# Fitting a minibinder to the loops of MsrB

The surface this binder covers is mostly loops, with a few strand residues among them, and it offers aromatic rings, charged side chains and exposed backbone. It belongs to peptide methionine sulfoxide reductase MsrB from Methylibium petroleiphilum. All structures and binding outcomes here were computed, with none measured by experiment.

Target sequence: MSSTDDKPRKVQKTEAEWRAQLDPMQFEVTRHGATERAFTGKYADHWQEGVYHCVGCNAPLFDSGTKFDAGCGWPSYFQPLRGEIIDRVVDRSHGMVRVEVRCQDCGAHLGHVFPDGPEPTGERYCINSASLGFEPRK

Starting binder, 91 residues: MSFDEVVKEAIERALKESPVKFKSFGASPAGYNGDDIIIEFIFKDENGEVLSYFVSVPLSEADSIIKEIREARKNGFKKLDKLLEELLKKQ

Backbone model:
Amino acid sequence: MSSTDDKPRKVQKTEAEWRAQLDPMQFEVTRHGATERAFTGKYADHWQEGVYHCVGCNAPLFDSGTKFDAGCGWPSYFQPLRGEIIDRVVDRSHGMVRVEVRCQDCGAHLGHVFPDGPEPTGERYCINSASLGFEPRK
Amino acid sequence: MSFDEVVKEAIERALKESPVKFKSFGASPAGYNGDDIIIEFIFKDENGEVLSYFVSVPLSEADSIIKEIREARKNGFKKLDKLLEELLKKQ
Repeated sequence: MSSTDDKPRKVQKTEAEWRAQLDPMQFEVTRHGATERAFTGKYADHWQEGVYHCVGCNAPLFDSGTKFDAGCGWPSYFQPLRGEIIDRVVDRSHGMVRVEVRCQDCGAHLGHVFPDGPEPTGERYCINSASLGFEPRK
Repeated sequence: MSFDEVVKEAIERALKESPVKFKSFGASPAGYNGDDIIIEFIFKDENGEVLSYFVSVPLSEADSIIKEIREARKNGFKKLDKLLEELLKKQ
């Protein structure tokens, strides 16, 4: 099964261009699907009001109002800003089946979505801090 | 297998591997494997070290387990903290 991202994306860059823009952790997570360690990420314990955006292409992804403490050591959200900004892909790696979530605009790996989230969606988007930047609300 | 039985199994495995006190833990689905849902338990000890244990649960139990996790999370997993404290007392 291919893990290559074949979809045309709004934002397309070469490997070299992404490496020049992103620090090593951001690059490995967003382009190669690495996962940061639990409780180590910049946004794992971050509760300022604002918008989390894709670190690669700056697409707005999650509002702080949807962030909740899942107790898992990664930033967790119950809803994206818009459904279409998240691309969902079946992930069969690591001996498990999961639903990977990617930025629709640039294909950056964000994390995974699970069915144990709170109302109103019942969903938990479990996201790597290294895939996100943050824009505070005034 | 009930949610409390799954939690107890995870705690007992963690205590077998590490005799140190745990400060907190959480539970969440981690994925699926065959006819099972995989539940990850994350424990954090007094030194800040993080341990994870995975418990396989039949898919027939998945909806019930997910519901219990949601409810437990509303109270910051306080019910599970009590179970952990009880098991630690029984050394």

A script chose the changes, making each mutant from the best binder so far, called the baseline.

## The first strand and its supporting fold

Ala30 to Thr altered a first-strand residue that grazed target Met96, Arg98 and Phe114. The prediction was a probable loss. Threonine rested against Met96, but binder Ile38 lost its contact there, so one contact may simply have displaced another.

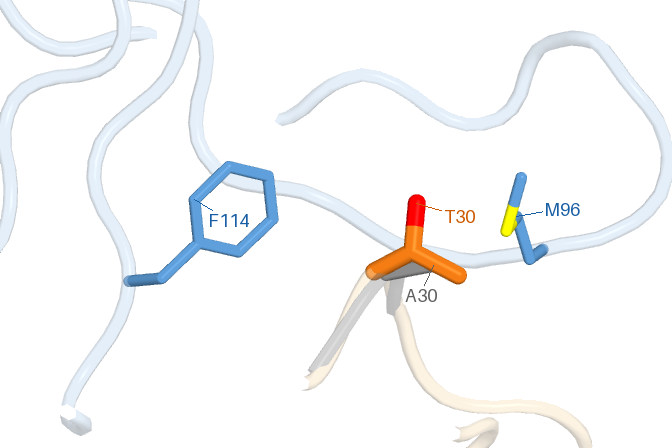
Ala30 to Thr near target Met96 and Phe114, with the old side chain gray, the new orange and target residues blue. Here and below, any dashes link polar atoms that lie close in one sampled model; the text counts only contacts that most of the models share.

The next mutant combined Ala14 to Leu, Phe22 to Ser, Tyr53 to Ala and Arg73 to Val. Only Arg73, on the second helix, had steadily engaged the target, touching its Phe68 and Ala70 and forming a salt bridge with its Asp116. A large predicted loss followed. The binder could not be placed reliably, leaving lost charge pairing and a disturbed fold both plausible.

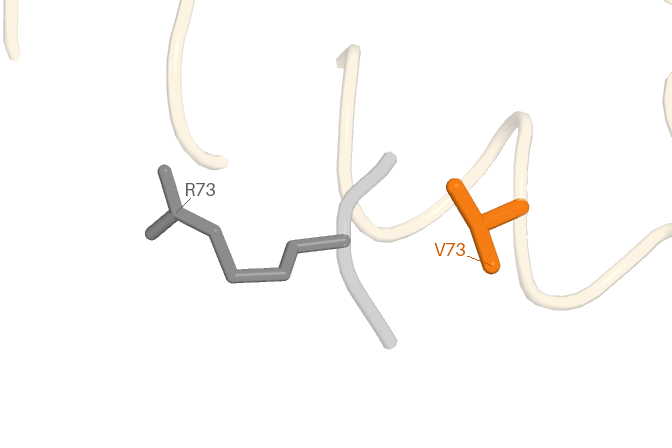
Arg73 to Val, with the old binder laid onto the new pose.

Phe22 to Tyr, in a loop, and Ser56 to Pro, in the third strand, replaced residues with no lasting target contact. The pair was predicted to improve binding and became the baseline. Neither new residue engaged MsrB, so contacts do not explain why.

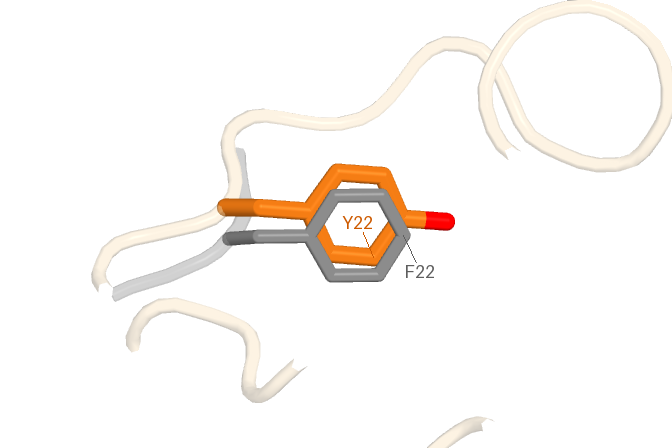
Phe22 to Tyr in a binder loop.

Phe25 to Leu, Ser28 to Thr and Asn33 to Glu, on the first strand, came with Phe77 to Trp in a loop. Ser28 had brushed target Cys72, Asp116 and Arg124, Asn33 had hydrogen-bonded to target Gly95, and Phe77 had skimmed target Ala70. A slight predicted gain carried all four forward. Glu33 lost the hydrogen bond, but Thr28 settled against Arg124, perhaps helped by its extra methyl group.

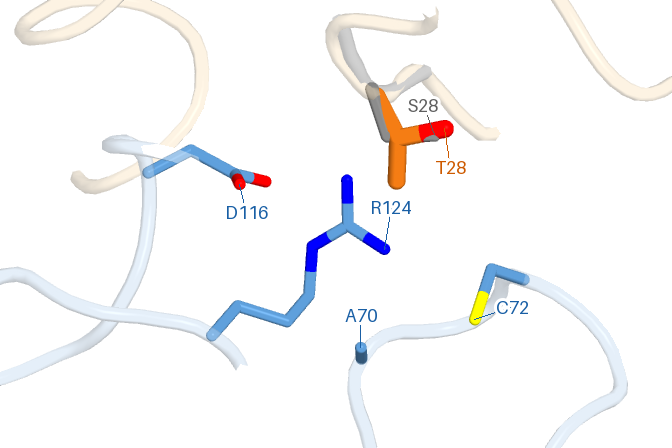
Ser28 to Thr among target Ala70, Cys72, Asp116 and Arg124.

## Around target Asp116 and Arg124

Pro29 to Val arrived with Asp36 to Asn and Ile42 to Ala, both on the second strand. Pro29 had touched target Asp116 and made a backbone hydrogen bond to target Arg124, while Ile42 lay against target Phe39 and Cys72. This set was predicted to improve binding slightly and was kept. Ala42 gave up packing, but Val29 reached target Phe114 and Pro115 and added a backbone bond to Asp116, plausibly through the amide hydrogen that proline lacks.

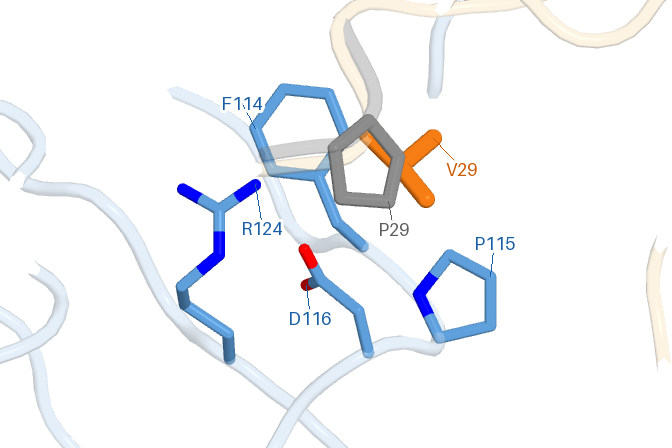
Pro29 to Val beside target Phe114, Pro115, Asp116 and Arg124.

Gly26 to Ser, Thr28 to Ser and Val29 to Phe were joined by Leu88 to Gln, off the interface. Gly26 had grazed target Gly71, while Thr28 and Val29 both engaged target Arg124. Predicted binding stayed level, and the baseline stood. Ser26 bonded to the Gly71 backbone, Ser28 packed less and Phe29 matched valine's contacts, suggesting an even trade.

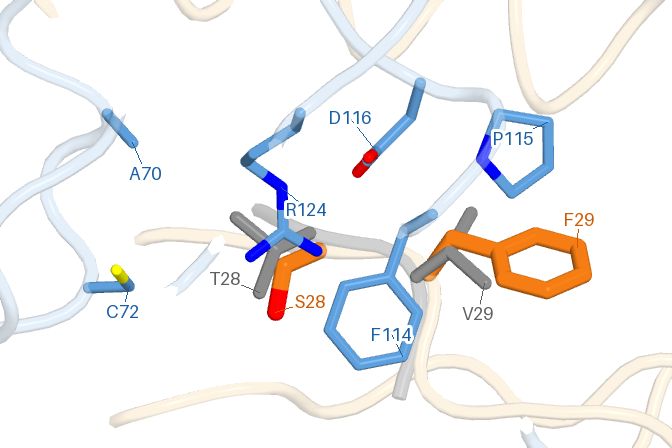
Val29 to Phe and Thr28 to Ser near target Phe114, Asp116 and Arg124.

Val29 to Ile and Arg73 to Phe replaced two partners of target Asp116. The predicted loss was large. Ile29 retained both backbone bonds, and Phe73 lay against target Phe68 and Pro118, but an uncharged ring cannot form the salt bridge, the likeliest cost.

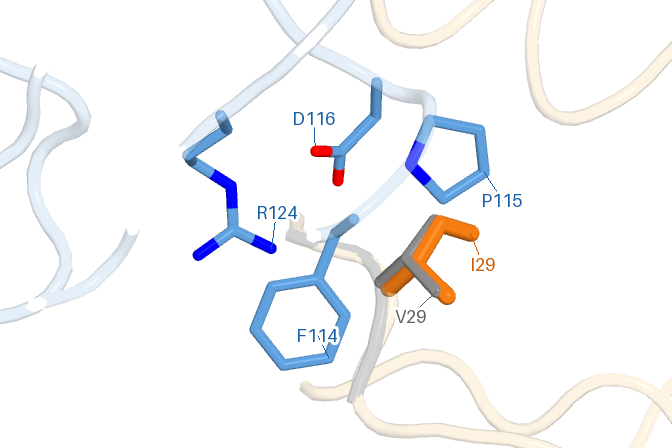
Val29 to Ile beside target Phe114, Pro115, Asp116 and Arg124.

## The sheet facing target Cys72 and Met96

Ala30 to Thr and Ala42 to His came with Pro56 to Thr and Lys90 to Leu, both outside the interface. Ala30 had rested on target Met96, and Ala42 had just reached target Gly71. The prediction hardly moved, and none was kept. His42 met target Phe39 and bonded to the backbone of target Cys72, while Thr30 loosened from Met96, possibly cancelling the benefit.

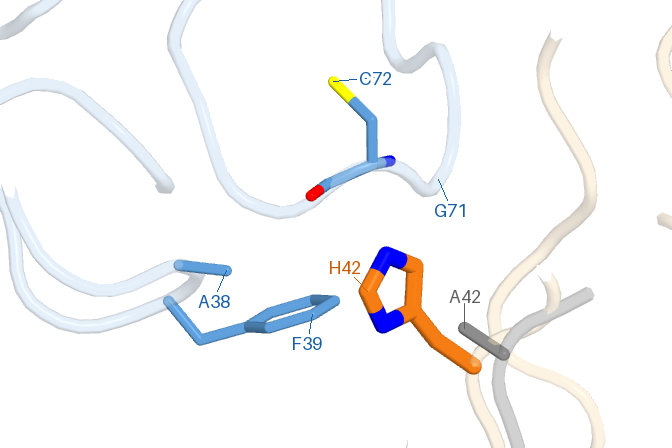
Ala42 to His among target Ala38, Phe39, Gly71 and Cys72.

Thr28 to Arg and Glu33 to Asn accompanied two helix changes without target contacts, Ile11 to Leu and Ile65 to Phe. Thr28 had leaned on target Arg124, and Glu33 had skimmed target Gly95 and Met96. The mutant was predicted to impair binding. Arg28 and Asn33 both hydrogen-bonded to target backbone, but a positive charge beside Arg124, or altered helix packing, may have outweighed that.

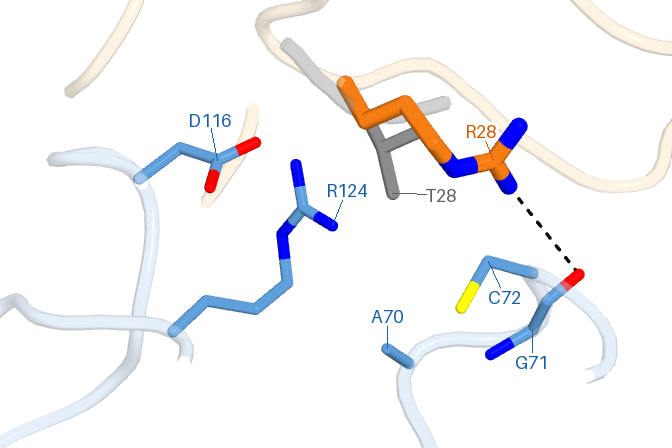
Thr28 to Arg near target Gly71, Cys72 and Arg124.

Leu25 to Gln, Thr28 to Trp, Ala30 to Gln and Glu33 to Asn changed residues facing target Phe39, Arg124, Met96 and Gly95, respectively. Predicted binding was about the same, so the baseline remained. Trp28 spread onto target Gly71 and Cys72, and Gln25 and Asn33 bonded to target backbone, yet these extra contacts brought no evident advantage.

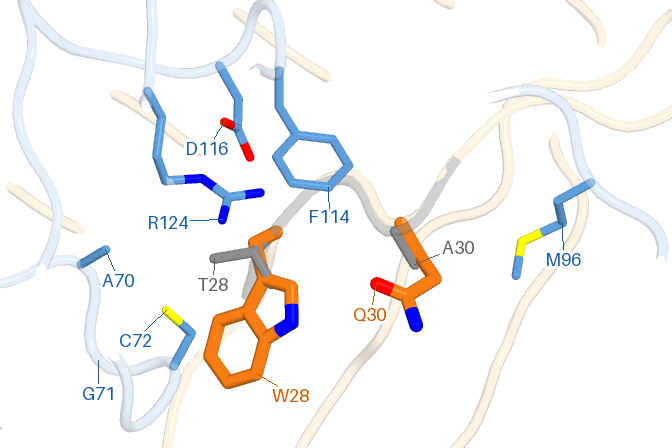
Thr28 to Trp and Ala30 to Gln near target Cys72, Met96 and Arg124.

Thr28 to Arg, Val29 to Tyr and Ala30 to Met enlarged three neighbors covering target Arg124, Phe114 through Asp116, and Met96. A predicted loss resulted. Arg28 sat near the like-charged Arg124, and binder Arg73 lost its salt bridge, either of which could be responsible.

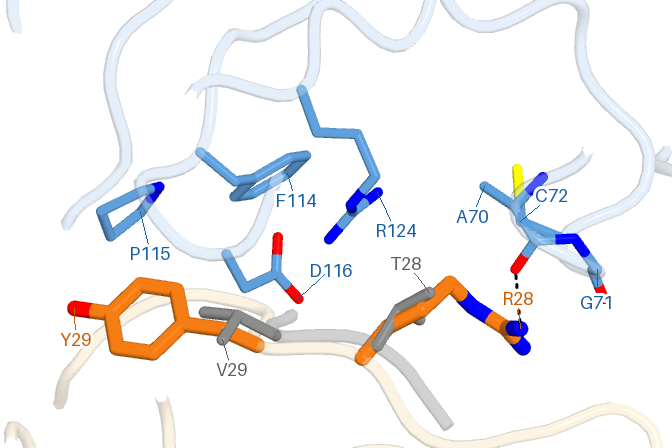
Val29 to Tyr and Thr28 to Arg near target Cys72, Phe114, Asp116 and Arg124.

Ser24 to Ile changed a first-strand residue without a persistent target partner. It gave a slight predicted gain and entered the baseline. Isoleucine found no partner either, though its preference for strands may have steadied the sheet.

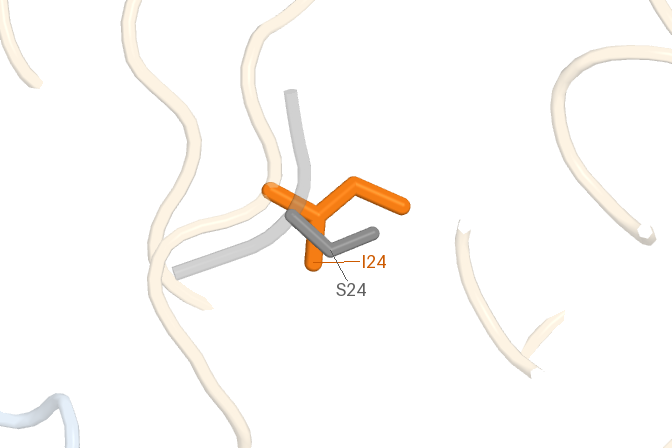
Ser24 to Ile on the binder's first strand.

## The strands and the second helix

Val29 to Pro, Glu33 to Asn and Arg73 to Ser altered two residues bonded to target Asp116 and one that brushed target Gly95. They were predicted to impair binding severely. Asn33 bonded to Gly95, but the binder shifted, probably because both the salt bridge and position 29's backbone bond to Asp116 had gone.

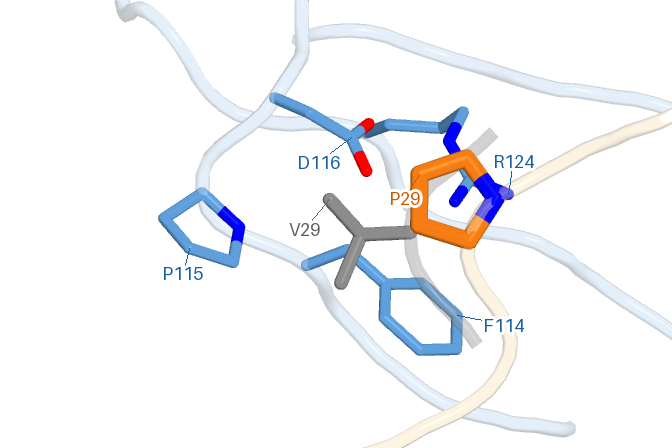
Val29 to Pro beside target Phe114, Pro115, Asp116 and Arg124.

Val29 to Leu was paired with Tyr32 to Phe. Valine had lain against target Phe114 and Asp116, and tyrosine's backbone had paired with that of target Val97. The outcome was a predicted loss. Both positions kept their backbone bonds, but binder Arg73 lost its salt bridge, hinting at an indirect cost.

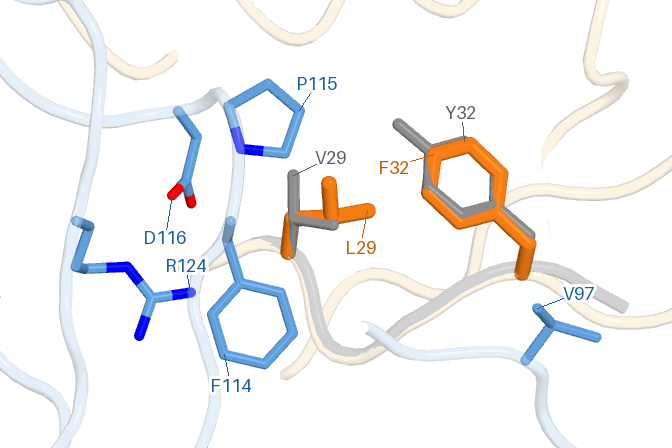
Val29 to Leu and Tyr32 to Phe near target Val97, Phe114 and Asp116.

Thr28 to Gln and Ala30 to Met lengthened the side chains on target Arg124 and Met96. This was predicted to impair binding. Gln28 gained a hydrogen bond to Arg124 and Met30 stayed on Met96, so contacts offer no clear explanation.

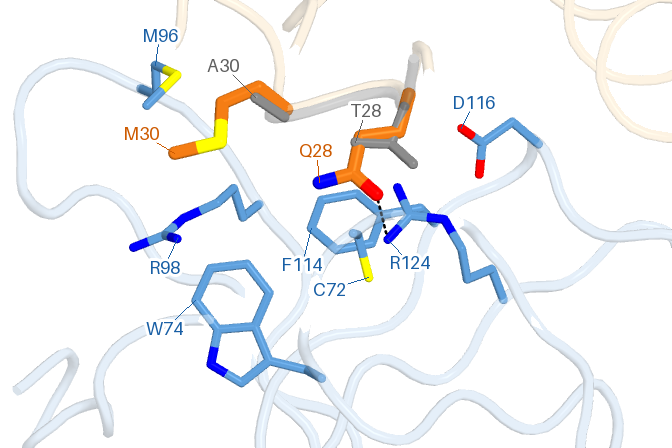
Thr28 to Gln and Ala30 to Met near target Cys72, Met96 and Arg124.

Pro19 to Gly, in a loop off the interface, joined Thr28 to Ile, Ala30 to Thr and Arg73 to Gln, where the old partners included target Arg124, Met96 and Asp116, respectively. The prediction was a large loss. Gln73 still touched target Phe68 but no longer held Asp116, suggesting that a neutral polar group could not replace the charge.

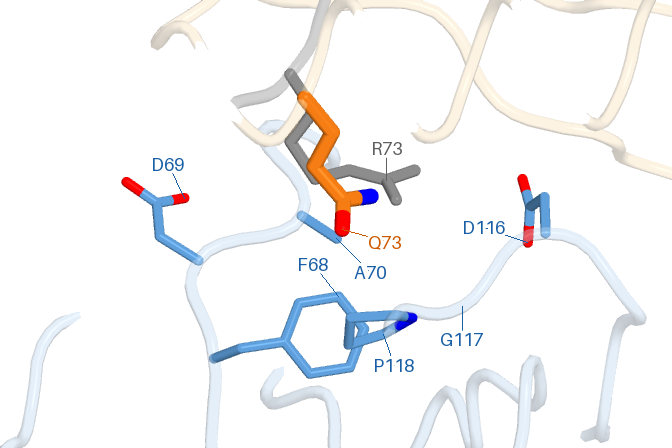
Arg73 to Gln near target Phe68, Ala70 and Asp116.

Ser52 to Pro and Val57 to Ala changed third-strand residues with no regular target contact. Both were kept after a slight predicted gain. Neither engaged MsrB, but binder Thr28 now met target Ala70 and binder Arg70 lay against target Gly117, perhaps through a small adjustment of the fold.

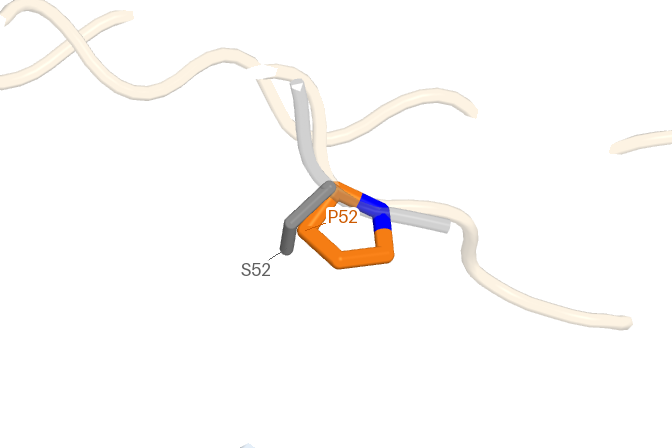
Ser52 to Pro on the binder's third strand.

## The whole interface

That mutant was the best overall, with a confidently modelled interface and a large predicted gain over the start. It carried Tyr22, Ile24, Leu25, Thr28, Val29, Glu33, Asn36, Ala42, Pro52, Pro56, Ala57 and Trp77.

Final sequence: MSFDEVVKEAIERALKESPVKYKILGATVAGYEGDNIIIEFAFKDENGEVLPYFVPAPLSEADSIIKEIREARKNGWKKLDKLLEELLKKQ

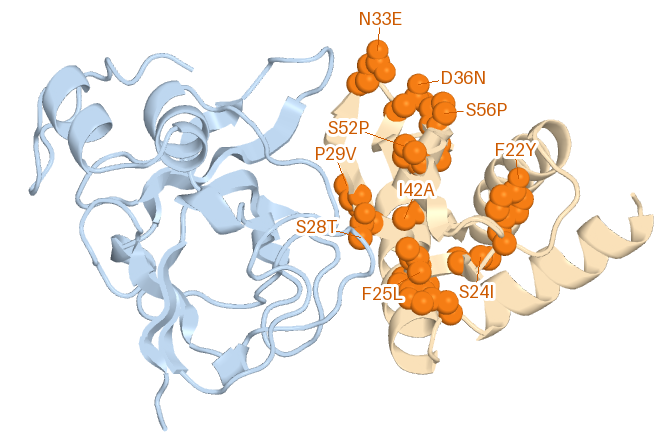
The final complex, with the target pale blue, the binder pale orange and changed side chains as orange spheres.

Above all, the predictions favor arginine at binder position 73, paired with target Asp116. Every mutant replacing it suffered a large predicted loss, although each carried other changes too. On the same helix, Ile66 supplied hydrophobic packing and Arg70 hydrogen-bonded to target backbone.

On the first strand, the predictions favor compact residues: threonine at 28 against target Arg124, valine at 29 with its backbone free to bond to Asp116, and alanine at 30 on target Met96. Binder Tyr32 paired its backbone with target Val97, Ile38 also covered Met96, and the nonpolar Leu25, Ala42 and Val50 gathered around target Phe39. Positions without target contacts also gave predicted gains.

The predictions argue against arginine at 28 and against changes that disturb the salt bridge. Larger side chains at 28 through 30 were sometimes tolerated, but no mutant that went beyond threonine, valine and alanine there improved predicted binding.